# Designing a minibinder against a DUF721 domain-containing protein

The target is a DUF721 domain-containing protein from the Bacteroidota/Chlorobiota group.

Target sequence: MKTVSEKNRMNKTVNLRDEINDFMKHIGMDDKMQEIKILNVWEECVGETISKFSTPVRIQKNKLYVKAENPVWRYELANQKEEIIKLLNKNLNKKLIKEIVFI

Starting binder sequence: SNAIEALILLGLEYVDERKSLTAEEKGQMIQEFTIMLLDMLIENYDAKLREEAKAKASEEIEAVVNDPNLSIKEKAKKLSEIVNKYLKWVKENN

In silico complex, binder last:
Amino acid sequence: MKTVSEKNRMNKTVNLRDEINDFMKHIGMDDKMQEIKILNVWEECVGETISKFSTPVRIQKNKLYVKAENPVWRYELANQKEEIIKLLNKNLNKKLIKEIVFI
Amino acid sequence: SNAIEALILLGLEYVDERKSLTAEEKGQMIQEFTIMLLDMLIENYDAKLREEAKAKASEEIEAVVNDPNLSIKEKAKKLSEIVNKYLKWVKENN
Repeated sequence: MKTVSEKNRMNKTVNLRDEINDFMKHIGMDDKMQEIKILNVWEECVGETISKFSTPVRIQKNKLYVKAENPVWRYELANQKEEIIKLLNKNLNKKLIKEIVFI
Repeated sequence: SNAIEALILLGLEYVDERKSLTAEEKGQMIQEFTIMLLDMLIENYDAKLREEAKAKASEEIEAVVNDPNLSIKEKAKKLSEIVNKYLKWVKENN
């Protein structure tokens, strides 16, 4: 049987965790985390400079869609596509991406 | 990255608005939120590495959370640096 002190400590901990979970649900944490993961992995693979001029948008059916308006960066990224895919999957620790589509 | 820092700042602002919480309770929420964020980022890695990273990060996070001289923005930056540090550590030891 738990003491009154142990019961109060458990109830307080559960309440704080419930508040955190409610907050995370309210702000759509799962969607935000997916966006953060994609952005972070992209930046690590292509570097800070290139990531300022290219924006991963979504992953769908093993394709990473990347917005890149500058034709110089688009050309450079297309030339490195196979290496970038390898690095992306390594940083994701999952063989998720098979192709990059520039939009 | 700025995206992790921005998300941590959002969490810090949320916790700061909880007027019914003590400073200790606010600190516990910040630490738990930051660890959950790290855990989500490393979810695809080995369980042993994930637990080591979280344990190491928890010690550094506690020091930042308990520093009375840091503003919310300064805490967000330092916590994001810790998250990025242990994300990198897990990748390097995978």

All structures and binding outcomes here are computed predictions, and none comes from an experiment.

1. The first candidate, L87A, ranks lower than the starting design, which remains the parent sequence. Leu87, in the binder's helix 4, has no lasting contact with the target, yet with alanine there the binder cannot be placed reliably. Contacts do not explain this, though the leucine may support the binder's own fold.

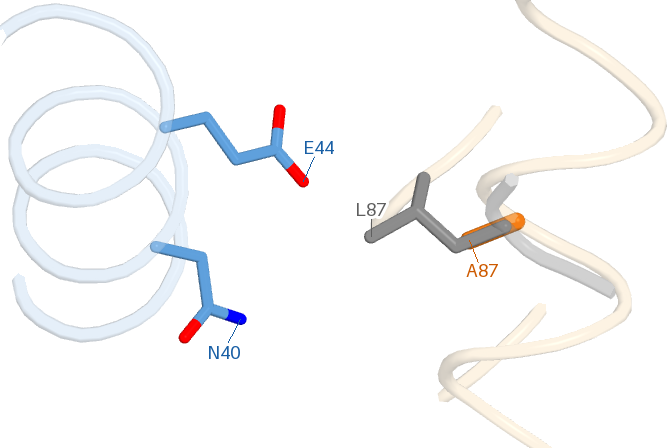
L87A with target Asn40 and Glu44; close-ups show the old side chain in gray, the new one in orange and target residues in blue. Each close-up shows one of several predicted models, with close polar atoms joined by dashes; the description keeps to bonds found in a majority of the models.

2. V15A with M40E leaves the ranking about level, and neither swap is kept. Binder position 15 stays out of contact. In helix 2, Met40 lies against target Met24, Met29 and Met33 and makes a backbone hydrogen bond to Lys37. Glutamate retains Met33 and forms a salt bridge with Lys37, which may offset lost contacts here and at binder Tyr45.

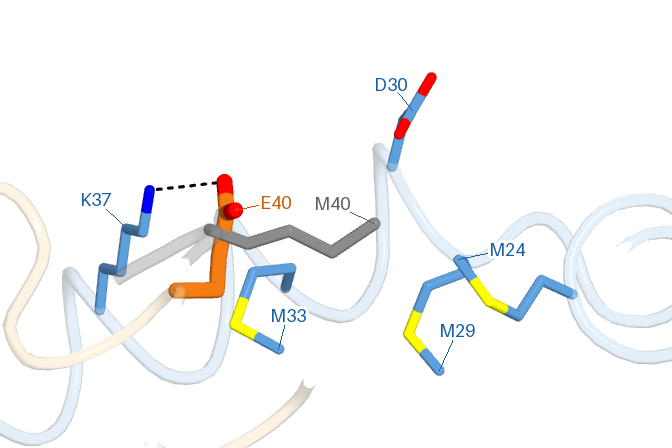
M40E with target Met24, Met29, Met33 and Lys37.

3. L10M with E25Y is predicted to bind worse and is dropped. In helix 1, Met10 keeps the leucine's contact with target Ile27 but trades Phe23 for Lys32. In helix 2, Tyr25 still meets target Leu16 but cannot replace the glutamate's salt bridge to Lys12. Either loss could be responsible.

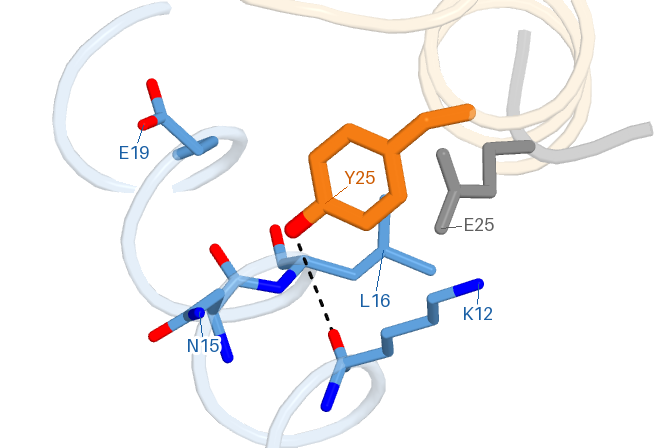
E25Y with target Lys12 and Leu16.

4. The calculation favors G11F with N44D, and this candidate becomes the parent sequence. Gly11 in helix 1 only grazes target Phe23, whereas a phenyl ring reaches both Ile20 and Phe23. In the loop after helix 2, Asp44 preserves the backbone hydrogen bond to target Asn93 and adds a salt bridge to Lys94. Both changes make chemical sense, but their contributions cannot be separated.

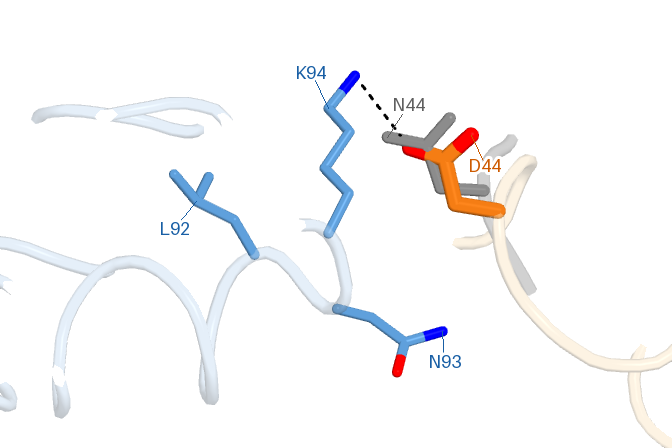
N44D with target Leu92, Asn93 and Lys94.

5. A3F with M36W is predicted to destabilize the complex and is set aside. Near the binder's N-terminus, Phe3 extends a marginal contact to cover target Ile36 and Leu39. In helix 2, Trp36 keeps target Met24 but exchanges Ile20 for Met33. Contacts appear around target Asn40 while others vanish at Leu16, Ile20 and Met29, suggesting that the added bulk shifts the binder.

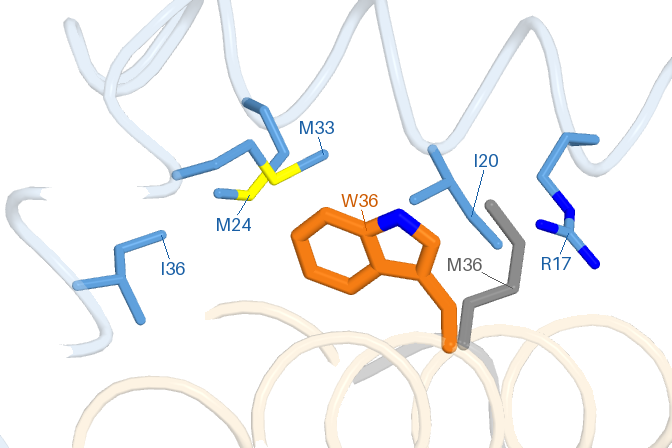
M36W with target Ile20, Met24 and Met33.

6. F33V alone ranks far lower, so the phenylalanine stays. From helix 2, its ring sits against target Phe23, Met24 and Met29. Valine reaches only Ile20, and binder Phe11 loses its own contact with that residue. A short, branched side chain apparently cannot fill this hydrophobic patch.

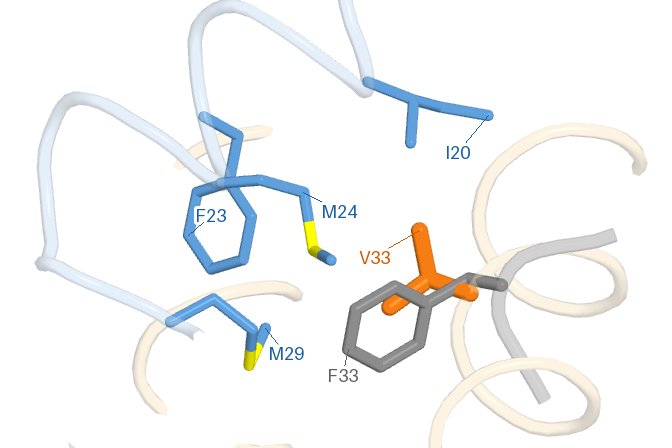
F33V with target Ile20, Phe23, Met24 and Met29.

7. Pairing A6E with M40E makes little difference to predicted binding, and the parent sequence stands. Neither residue at binder position 6 engages the target. Glu40 again gives up target Met29, holds Met33 and pairs with Lys37, in what looks like an even trade.

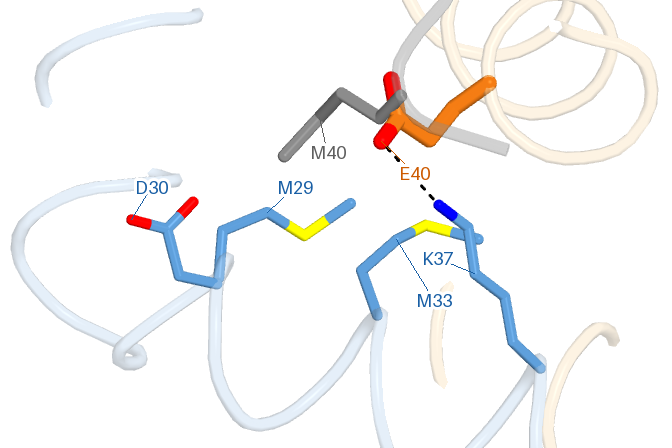
M40E with target Met29, Met33 and Lys37.

8. E32I with N94D ranks about the same and is not adopted. Ile32 in helix 2 rests more fully on target Arg17 and Ile20 than the glutamate does, while the binder's C-terminal Asp94 loses the asparagine's hydrogen bond to target Asn93. The effects may cancel, or both may be small.

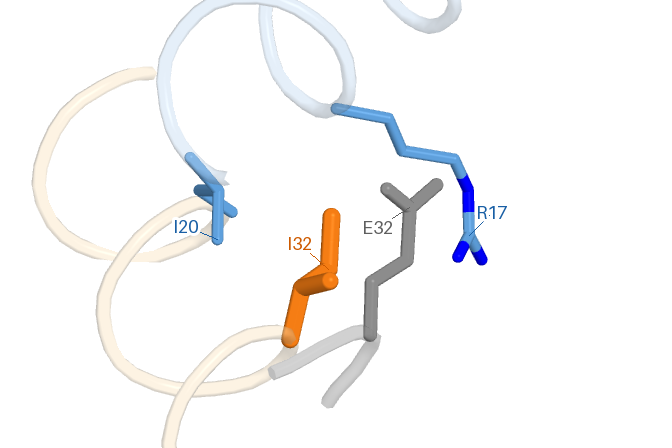
E32I with target Arg17 and Ile20.

9. The candidate carrying L10H, M36I and M40G is expected to be a stronger binder, and all three swaps go forward. Binder His10 keeps target Phe23, and Ile36 keeps target Met24 while releasing Ile20. Gly40 sheds the contacts with target Met29 and Met33 but retains the backbone hydrogen bond to Lys37. Binder Glu32 also settles against target Arg17. These changes, mostly losses, do not readily explain the gain; smaller side chains may let helix 2 seat more comfortably.

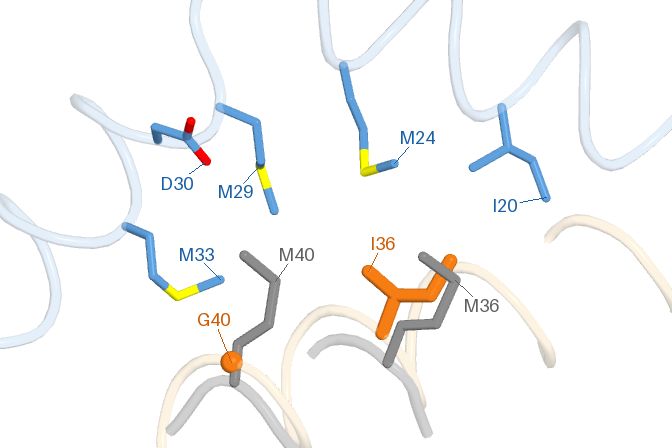
M40G and M36I with target Ile20, Met24, Met29 and Met33.

10. With E25I and L37M, the prediction is essentially unchanged, so neither is retained. Binder Ile25 loses the salt bridge to target Lys12 and only brushes Leu16. Further along helix 2, Met37 replaces the leucine's firm contact on target Met33 with glancing ones on Met29, Met33 and Ile36. Neither original interaction seems essential in this background.

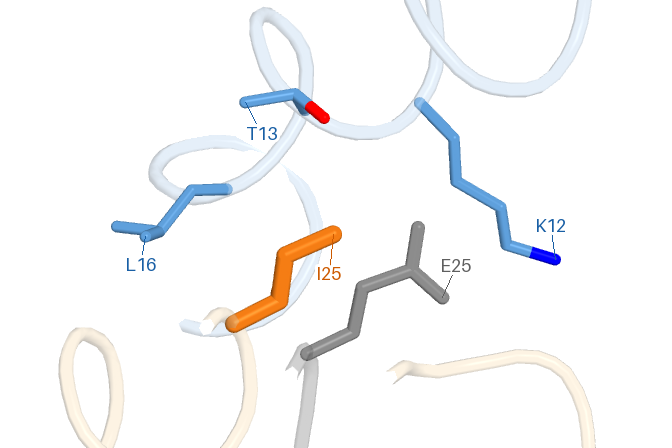
E25I with target Lys12, Thr13 and Leu16.

11. D44Y is predicted to stabilize the complex and joins the parent sequence. The backbone hydrogen bond to target Asn93 survives, and although the salt bridge to Lys94 goes, the ring lies across Asn93, Lys94 and Leu96. As the only swap, it earns the credit. Broad contact with this target loop appears to be worth more than an exposed charge pair.

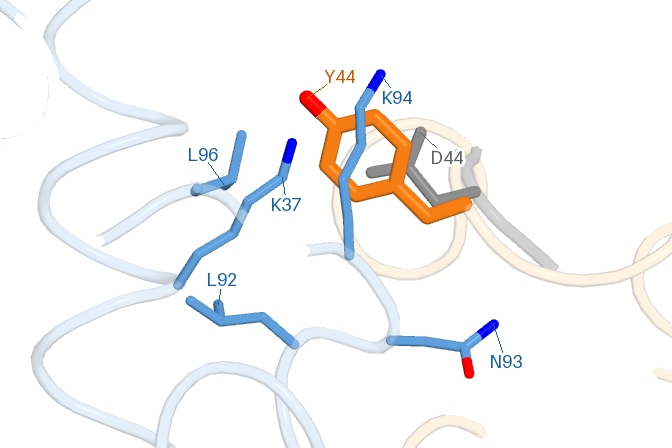
D44Y with target Asn93, Lys94 and Leu96.

12. I4W with L37V ranks higher and is carried forward. In helix 1, Trp4 keeps the isoleucine's contact with target Ile36 and extends to Asn40, while binder Val37 draws back to skim target Met29 and Met33. Elsewhere, binder Lys91 gains a hydrogen bond to target Asn91, and binder Leu41 loses target Ile36. The wide indole is a plausible contributor, but it is not tested alone.

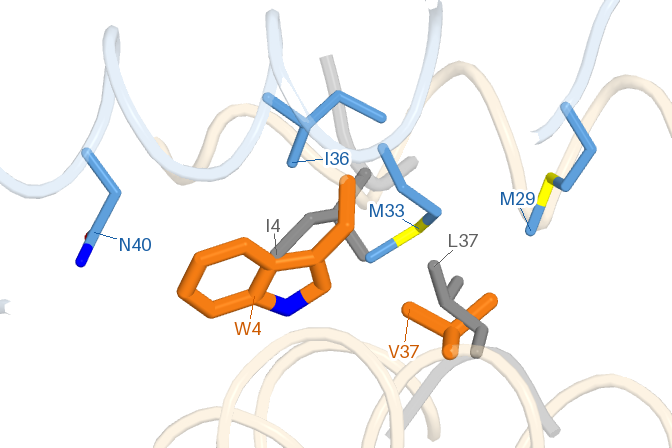
I4W and L37V with target Met29, Met33, Ile36 and Asn40.

13. Y44G with N94Q is strongly disfavored by the calculation and is discarded. Binder Gly44 keeps the backbone hydrogen bond but has no side chain to cover target Asn93 and Lys94. Binder Gln94 and Tyr45 both lose hold of Asn93, and the hydrogen bond from binder Lys91 disappears. Since candidate 8 tolerates losing the bond from position 94, the missing ring is the likelier cause, perhaps compounded by a more flexible loop.

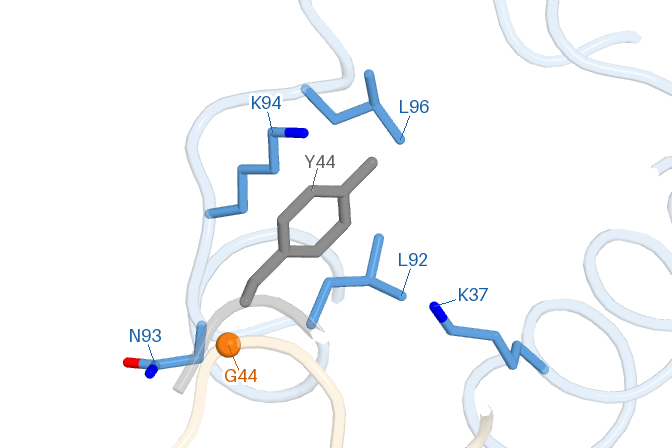
Y44G with target Asn93, Lys94 and Leu96.

14. Combining F33L and I36D gives a much weaker predicted binder, and the parent sequence is kept. Binder Leu33 reaches target Phe23 and Met24 but misses Met29. Binder Asp36 gains a salt bridge to target Arg17, yet places a charge against nonpolar Met24. The result echoes F33V, although partly burying a carboxylate could also be costly.

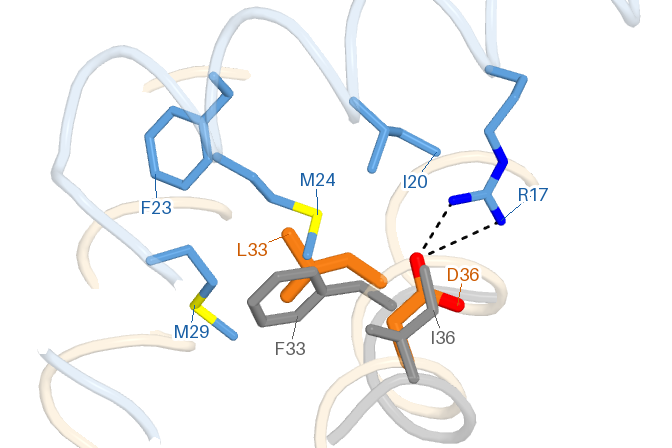
F33L and I36D with target Arg17, Phe23, Met24 and Met29.

15. Y14Q with R18E is predicted to bind far worse and goes no further. In the parent sequence, Tyr14 in helix 1 leans on target Phe23 and hydrogen-bonds to Glu19, which also pairs with Arg18 in the binder's next loop. The swaps remove all of this and bring in a charge that may repel Glu19. Binder His10 and Phe33 lose target Phe23 as well.

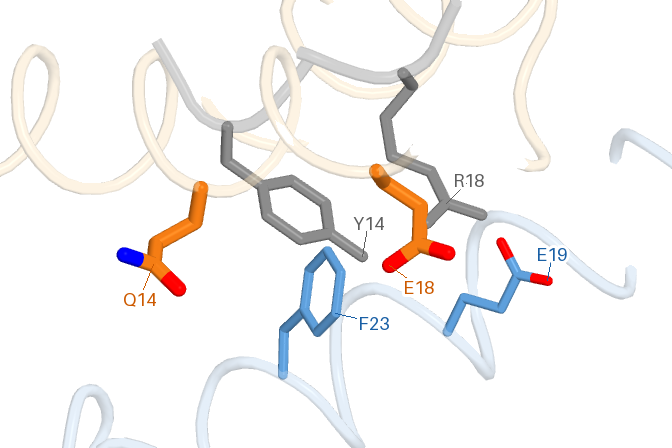
Y14Q and R18E with target Glu19 and Phe23.

16. Together, Y14Q, V37T and Y45F rank far below the parent sequence, which stays in place. Binder Gln14 touches target Phe23 this time but still lacks the bond to Glu19, and Thr37 remains as peripheral as the valine. Binder Phe45 stays against target Asn93 but has no hydroxyl for the backbone of Asn91. The lost tyrosine hydrogen bonds are the probable cause, in unknown shares.

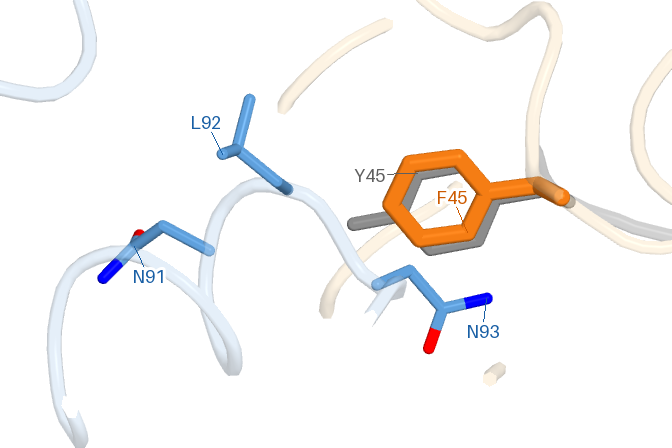
Y45F with target Asn91, Leu92 and Asn93.

17. W4R with E43R is predicted to destabilize the complex greatly and is not kept. Binder Arg4 makes only slight contact with target Ile36 and Asn40, which the indole covers. In the binder's loop, Arg43 replaces a salt bridge to target Lys37 with a like charge close by. Both lost packing and repulsion probably contribute.

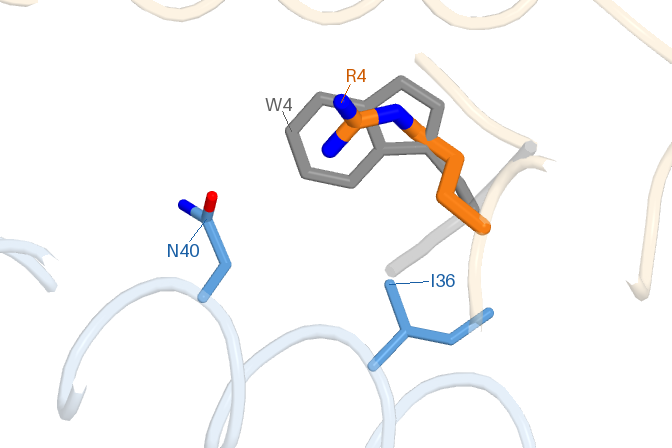
W4R with target Ile36 and Asn40.

The best design is candidate 12, which ranks far above the start and has a confidently predicted interface. It carries I4W, L10H, G11F, M36I, L37V, M40G and N44Y.

Final sequence: SNAWEALILHFLEYVDERKSLTAEEKGQMIQEFTIIVLDGLIEYYDAKLREEAKAKASEEIEAVVNDPNLSIKEKAKKLSEIVNKYLKWVKENN

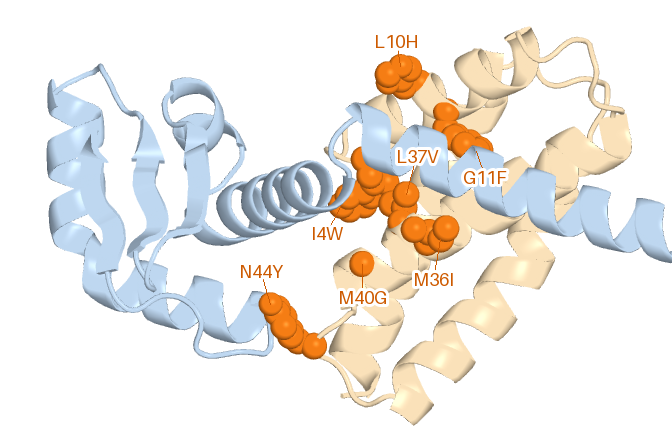
The final complex, with the target in pale blue, the binder in pale orange and side chains that differ from the start as orange spheres.

Against this target, the predictions favor aromatic side chains over the hydrophobic surface formed by its Ile20, Phe23, Met24 and Met29. Binder Phe33 is the clearest case, with Phe11 and Tyr14 alongside. Tyrosine at binder position 44 is favored against target Asn93 and Lys94. Binder Trp4 appears to suit target Ile36 and Asn40, though that evidence comes from combined swaps.

Around these rings, the favored designs keep matched polar partners: binder Tyr14 and Arg18 for target Glu19, binder Glu43 for target Lys37, and the hydroxyl of binder Tyr45 for the backbone of target Asn91. Binder positions 32, 37 and 40 are more forgiving, and glycine suffices at 40. The predictions argue against shrinking binder Phe33 or Leu87. With less certainty about each individual swap, they also discourage replacing the binder's interface tyrosines, putting tryptophan or aspartate at its position 36, and reversing its charges at 18 or 43.